A binder for this site on small ribosomal subunit protein uS9, from Hydrogenovibrio crunogenus, faced a mixed chemical problem. Greasy leucine and methionine side chains lay among glutamates on a helical surface, while the neighbouring loops offered backbone groups, a lysine and an aspartate. A nanobody had to cover the nonpolar parts without stranding the polar ones. All structures and binding effects described here were computed, and experiments might tell a different story.

Target sequence: MATEQYYGTGRRKNSVARVFLRAGSGKMTVNGRDVTEYFARETDLMVINQPLEATENADKFDVTITVTGGGTTGQAGAVRHGISRALVVFNEDNRSTLRQRGLLTRDARKVERKKVGLRKARRRPQFSKR

Starting nanobody, numbered sequentially along the chain rather than by an antibody scheme: QVQLVESGGGLVQPGGSLRLSCAASGFKVSLAGTTWVRQAPGKGPEWIATIALDGTTDYDDSTKGRFTISRDNAKNTLYLQMTSLKPEDTALYYCAKNRSLFLSRSLDSIEYRGPGTQVTVSS

The predicted pose of the binder on its target:
Amino acid sequence: MATEQYYGTGRRKNSVARVFLRAGSGKMTVNGRDVTEYFARETDLMVINQPLEATENADKFDVTITVTGGGTTGQAGAVRHGISRALVVFNEDNRSTLRQRGLLTRDARKVERKKVGLRKARRRPQFSKR
Amino acid sequence: QVQLVESGGGLVQPGGSLRLSCAASGFKVSLAGTTWVRQAPGKGPEWIATIALDGTTDYDDSTKGRFTISRDNAKNTLYLQMTSLKPEDTALYYCAKNRSLFLSRSLDSIEYRGPGTQVTVSS
């Protein structure tokens, strides 16, 4: 019943993020440093913010993040994923919005599975209808 | 290490215009949420406008349409263009760096502020 925290983990490639949301005023820290000291690229900061903007929560939480592994781009993706999952813990109504934006999957963009025709050992050709 | 220094205030007649500047150091305005606040004598601080990291803006209803927040990332400077000034706009105006990188109307989001520049609108 003390101060509420909402916890989420996120993953992207070899990066793992642990994200804690608490009611607050929008301060973000990563590995004990201000988010803009850790992620100096605007694009990484925009990636990290997407779940908070999508759910209209950008100024309602202080966010504490621990991230390990991979490069900074992978780490930004892991953080985004962790924030998304923590926002669902905060309010389950966020799930549908975050899912529609692809923010709840650890790999929102599929790398090309080889796609053209090979899984296809087990599926039939699609010449069947047009 | 974070510093904010405002300038451009002064005495202006009703209906006039002023452009306030805020020179920032110790952080990049392009990677921060920043805000203008005013405080009239004997009154509490009043949020005026915020510009977020992505360049989106939000304004208080009483100054909407008359005041414009902007920034010049190369000069690391925040601006407030004020037009159609009224005696009620008389106040100390200061700029601030927010804790949030994004839009917020909350004065609790302010992390650092400058000393301010006086704007006086008087016939």
């Amino acid at each position: 019943m003390a101060t509420e925290q909402y916890y989420g983990t996120g993953r992207r490639k070899n990066s793992v993020a642990r994200v804690f949301l608490r009611a607050g005023s929008g301060k973000m820290t990563v590995n004990g440093r201000d988010v803009t000291e850790y992620f100096a690229r605007e694009t990484d900061l925009m990636v990290i913010n997407q779940p908070l903007e999508a759910t209209e929560n950008a100024d309602k939480f202080d966010v504490t993040i621990t991230v390990t592994g991979g490069g900074t781009t992978g780490q930004a993706g892991a953080v985004r994923h962790g924030i998304s999952r923590a926002l669902v813990v905060f309010n389950e109504d966020n799930r549908s919005t975050l899912r529609q934006r692809g923010l709840l999957t650890r790999d929102a963009r599929k790398v090309e599975r080889k796609k053209v025709g090979l899984r296809k050992a087990r599926r039939r050709p699609q010449f069947s209808k047009r | 290490q974070v510093q904010l220094v405002e300038s451009g205030g002064g005495l202006v007649q009703p209906g006039g215009s002023l452009r306030l500047s805020c020179a920032a150091s110790g952080f990049k305005v392009s990677l921060a949420g920043t805000t203008w606040v005013r405080q009239a004598p004997g009154k509490g601080p009043e949020w005026i406008a915020t510009i977020a990291l992505d360049g989106t803006t939000d304004y208080d209803d009483s100054t909407k349409g008359r005041f414009t927040i902007s920034r010049d990332n190369a000069k690391n400077t925040l601006y407030l263009q004020m037009t159609s000034l009224k005696p009620e706009d008389t106040a100390l105006y200061y700029c601030a760096k927010n804790r949030s990188l994004f839009l917020s109307r909350s004065l609790d989001s302010i992390e650092y502020r400058g000393p301010g520049t006086q704007v006086t609108v008087s016939s």

## Trial 1: R99Q/L103H

The CDR3 pair R99Q/L103H was predicted to bind worse than the start. Binder R99 had rested against target K27, while L103 only grazed target D59. The variant could not be placed reliably on the target, so its contacts offered no explanation, and the start remained the incumbent.

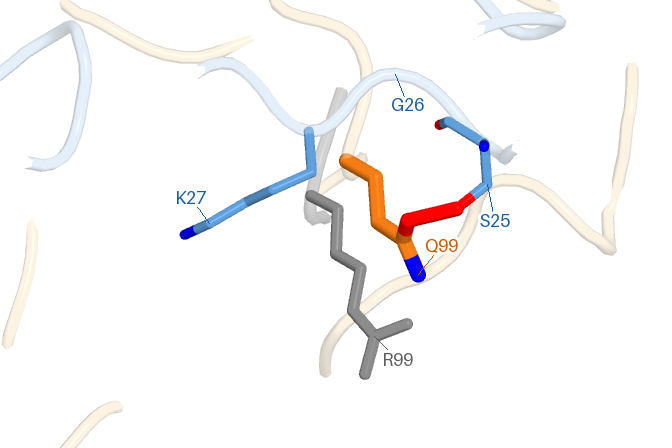
R99Q beside target S25, G26 and K27, with the old side chain in gray, the new one in orange and target residues in blue. In every panel, a dashed line is a polar contact in that particular model; the discussion ignores those that don't recur across predictions.

## Trial 2: S100G/R105K

Combining S100G/R105K in CDR3 was predicted to be harmful. S100 had hydrogen-bonded to the backbone of target A58, and R105 had scarcely reached target D59. Glycine removes the hydroxyl and loosens a loop, either of which might have mattered, but the new pose was uncertain and neither substitution was tested alone.

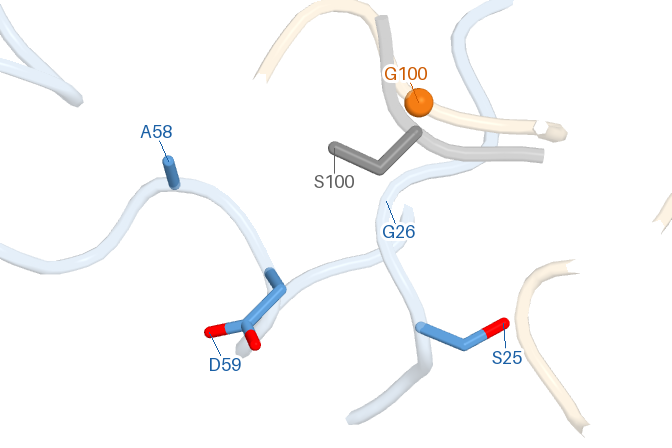
S100G near target S25, G26, A58 and D59.

## Trial 3: S100Y/L103R

With S100Y/L103R, the nanobody was again predicted to bind worse, and no dependable pose emerged. Tyrosine may have been too bulky to reproduce serine's bond to target A58. Both replacements of S100 fitted a preference for a small polar residue, although each came with a second substitution.

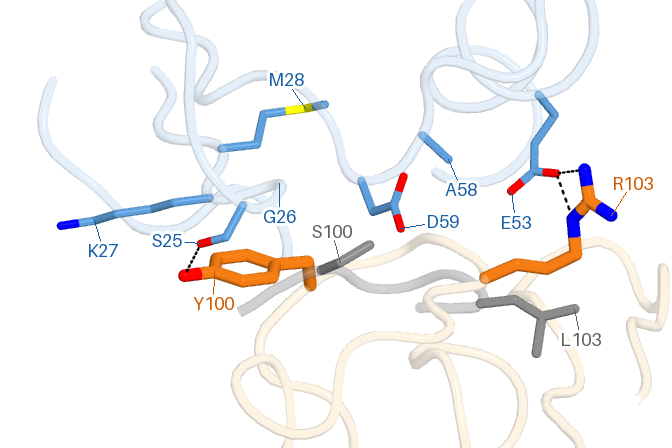
S100Y/L103R with target residues including S25, K27, E53, A58 and D59.

## Trial 4: F102Y

F102Y alone was predicted to be harmful. This CDR3 phenylalanine had leaned on N49 of the target's helical surface. Tyrosine adds just a hydroxyl, so the position may have disliked extra length or polarity, though the modelled complex was too uncertain to say.

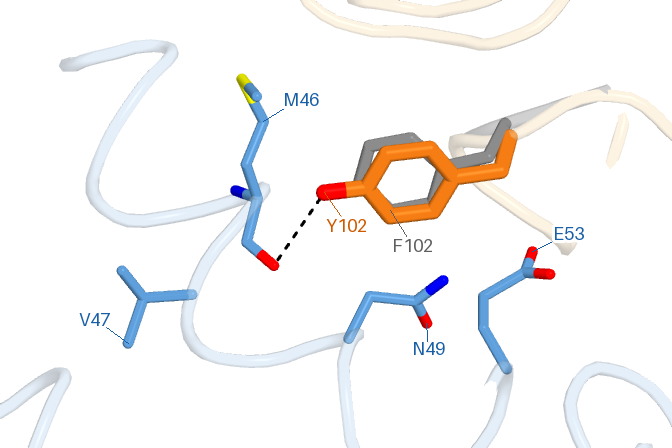
F102Y, with the old binder laid onto the new pose, near target M46, V47, N49 and E53.

## Trial 5: L53F/F102L

The exchange L53F/F102L was predicted to bind far better and became the incumbent. In CDR2, F53 covered target E42, L45 and M46, as leucine had. In CDR3, L102 kept the contact with target N49 and also reached L52, E53 and A58. A branched side chain plausibly nestled between helix and loop better than a flat ring, but this trial did not separate the two substitutions.

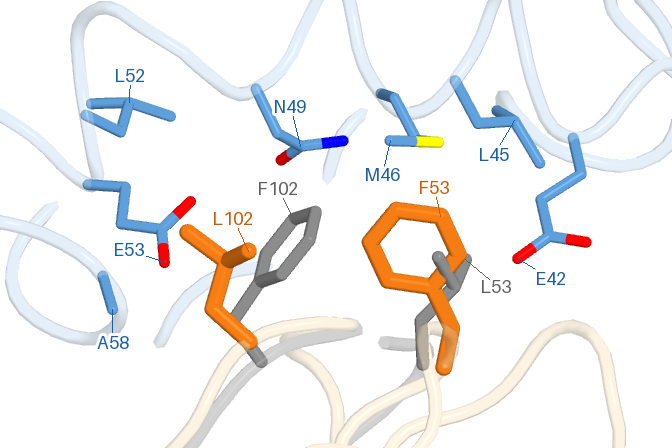
L53F/F102L with target E42, L45, M46, N49, L52, E53 and A58.

## Trial 6: R99H

R99H was predicted to be slightly helpful and was carried forward. Arginine had hydrogen-bonded to target S25 and lain against S25 and K27. Histidine gave up that bond but lay along S25, G26 and K27, while binder E111 lost its salt bridge to K27. Removing a positive charge beside the target lysine may have narrowly outweighed those losses.

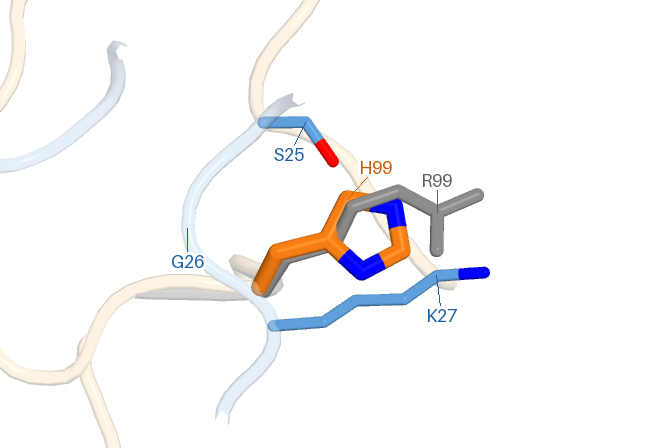
R99H against target S25, G26 and K27.

## Trial 7: T56K/H99Y

Adding T56K/H99Y gave a design that was predicted to bind better, and it took over as incumbent. In CDR2, T56 had lacked a stable contact, whereas K56 formed a salt bridge with target E53, which also lay near the binder's like-charged D54. Y99 followed the same target S25 to K27 stretch as histidine, and binder D108 gained a backbone hydrogen bond to S25. Charge pairing, the larger ring or both could have contributed.

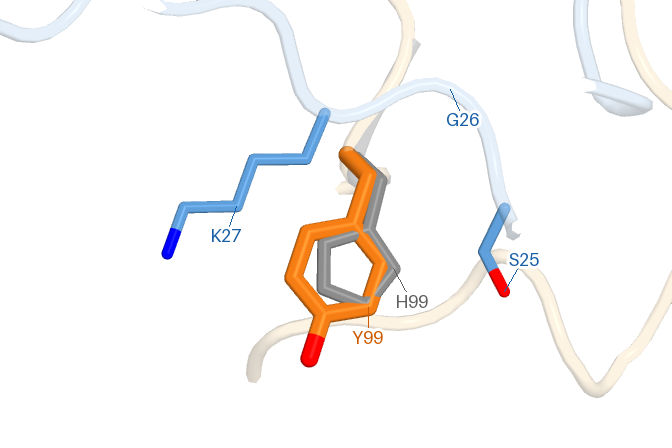
H99Y alongside target S25, G26 and K27.

## Trial 8: S109R

S109R, in CDR3, was predicted to bind worse. Serine had hydrogen-bonded to the backbone of target S25. Arginine bonded instead to the backbones of target G24 and D59 and pressed against S25 and D59. Binder S100 also gained contact with D59, but Y99 lost target G26 and D108 lost its bond to S25. The long side chain apparently made its contacts at its neighbours' expense.

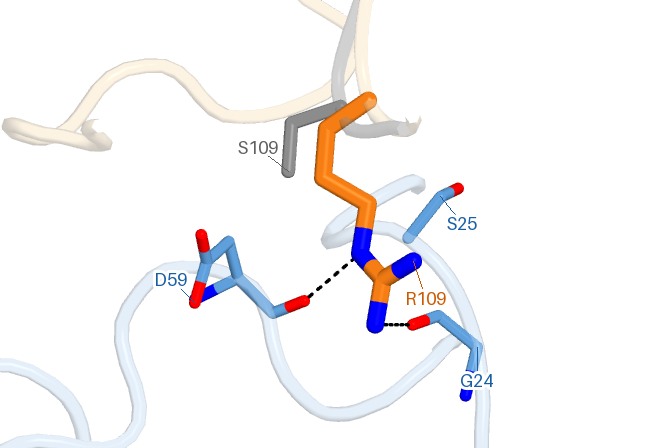
S109R among target G24, S25 and D59.

## Trial 9: K56H

K56H was predicted to be harmless but brought no clear gain, so K56 stayed. Histidine dropped the salt bridge to target E53 and found no lasting partner, while binder L31 picked up target A40 and L45. Either the bridge was worth little, as is common for pairs exposed to water, or the new contacts compensated.

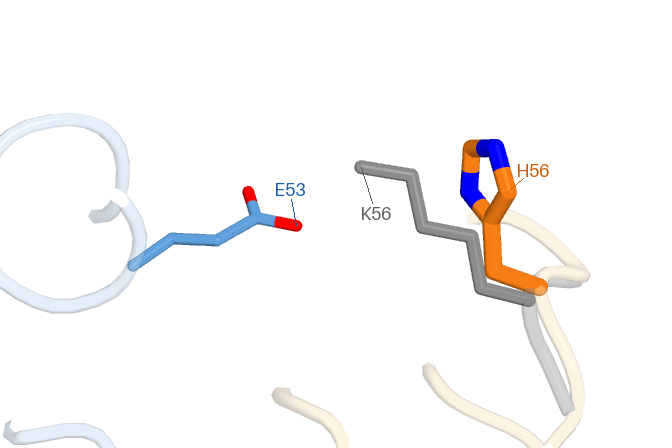
K56H near target E53.

## Trial 10: L31W/L101S

The L31W/L101S variant was predicted to bind far worse. In CDR1, L31 had touched target E42, and tryptophan spread across T36, F39, A40, R41, E42 and L45. In CDR3, L101 had sat against target T36 and L45, whereas serine merely skimmed L45 and N49. The bond from binder D108 to target S25 also disappeared. Lost nonpolar cover at 101 was a plausible cause, though the bulky tryptophan could also have been responsible despite its wider reach.

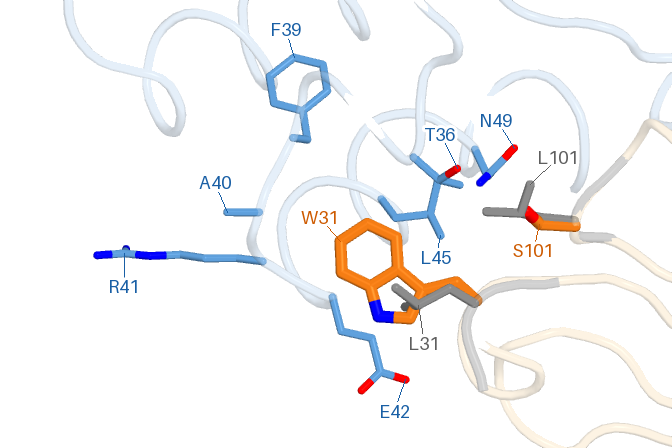
L31W/L101S with target T36, F39, A40, R41, E42, L45 and N49.

## Trial 11: L31Q/S104N

L31Q/S104N was predicted to be very harmful. Q31 contacted target T36 instead of E42. In CDR3, N104 stayed against target D59 but lacked the hydrogen bond that serine had made. Binder F53 also lost target E42, and D108 its bond to target S25. The damage may have come from uncovering E42, from weakening the hold on the loops, or from both.

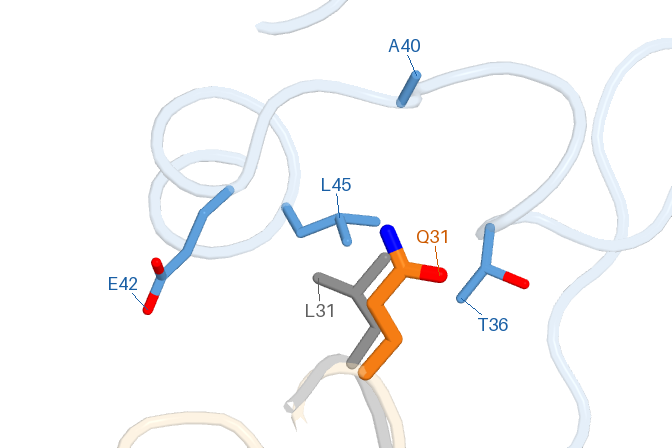
L31Q near target T36, A40, E42 and L45.

## Trial 12: F53L/Y99R

Restoring two starting residues with F53L/Y99R left predicted binding about the same, and the incumbent stood. L53 held target L45 and M46 but not E42, while R99 covered the same loop stretch as tyrosine. Binder D108 lost its bond to target S25, but L31 gained target L45, D54 gained target M46, and E111 regained its salt bridge to target K27. That F53 was dispensable here suggested that L102 mattered more in trial 5.

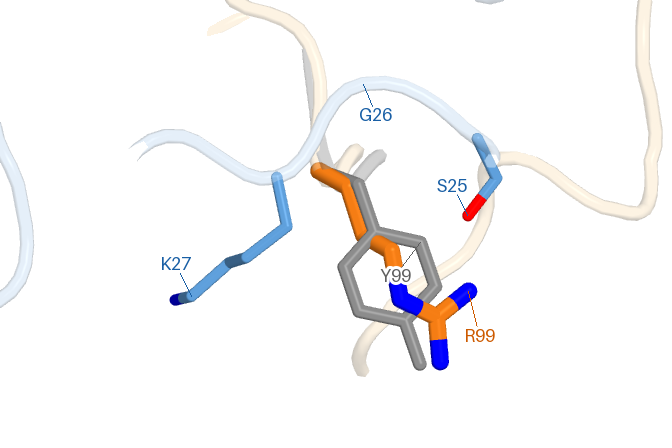
Y99R beside target S25, G26 and K27.

## Trial 13: Y99R/S109N

Y99R/S109N was predicted to bind worse. R99 kept the loop contacts and added a hydrogen bond to target S25, but N109 lost serine's bond to that residue's backbone and only brushed the target. Binder L102 slipped off target L52, and binder K97 approached the like-charged target K27. These costs seemingly outweighed gains elsewhere, including relief of the repulsion between binder D54 and target E53.

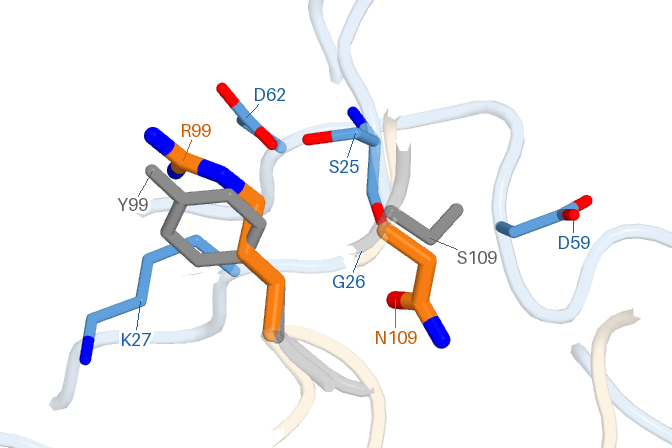
Y99R/S109N with target S25, G26, K27, D59 and D62.

## Trial 14: S106N/S109N

The CDR3 pair S106N/S109N was predicted to be harmless, without displacing the incumbent. Position 106 remained at the fringe of target D59. N109 traded the bond to the target S25 backbone for contact with D59, and binder L31 gained target L45. Asparagine at 109 was therefore tolerable in this setting, suggesting that the loss in trial 13 depended on its partner substitution.

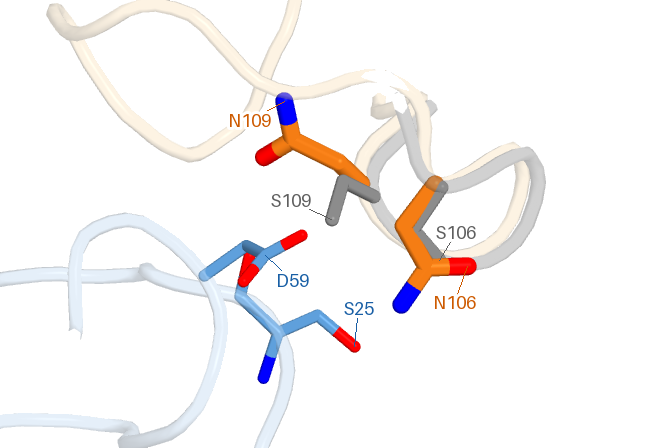
S106N/S109N near target S25 and D59.

## The overall best

The design from trial 7 finished on top. It carried L53F/T56K/R99Y/F102L relative to the start and was predicted to bind far better, with a confidently modelled interface.

Final sequence: QVQLVESGGGLVQPGGSLRLSCAASGFKVSLAGTTWVRQAPGKGPEWIATIAFDGKTDYDDSTKGRFTISRDNAKNTLYLQMTSLKPEDTALYYCAKNYSLLLSRSLDSIEYRGPGTQVTVSS

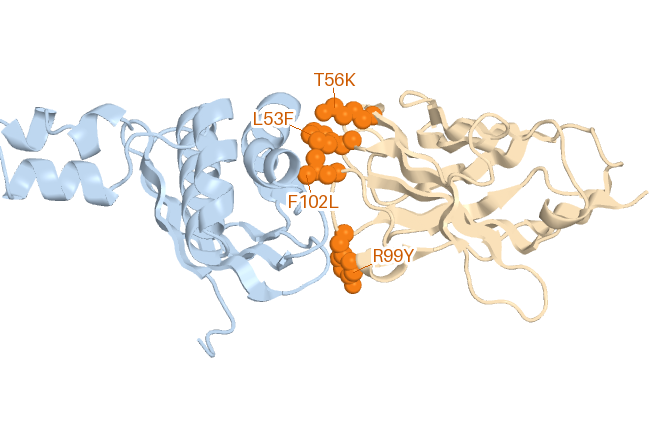
The whole final complex, with the target in pale blue, the binder in pale orange and side chains that differ from the start as orange spheres.

## What this target wanted

On the target's helical surface, the predictions favored nonpolar side chains: binder L102 against N49, L52 and E53, L101 against T36 and L45, L31 beside E42, and phenylalanine or leucine at 53 over L45 and M46. The support for L31 and L101 came only from paired substitutions. Binder K56 could pair with target E53, but histidine did about as well.

At the target's loops, they favored an aromatic ring at binder 99 along S25 to K27, with arginine workable in one combination. Small hydrogen-bonding serines at binder 100, 104 and 109 suited target A58, D59 and S25, respectively, although 109 could accept asparagine.

The clearest things to avoid were tyrosine at 102 and arginine at 109, along with the tested pairs that replaced L31, S100, L101 or S104. Overall, the predictions favored side chains that fitted without disturbing their neighbours over those that simply touched more of the target.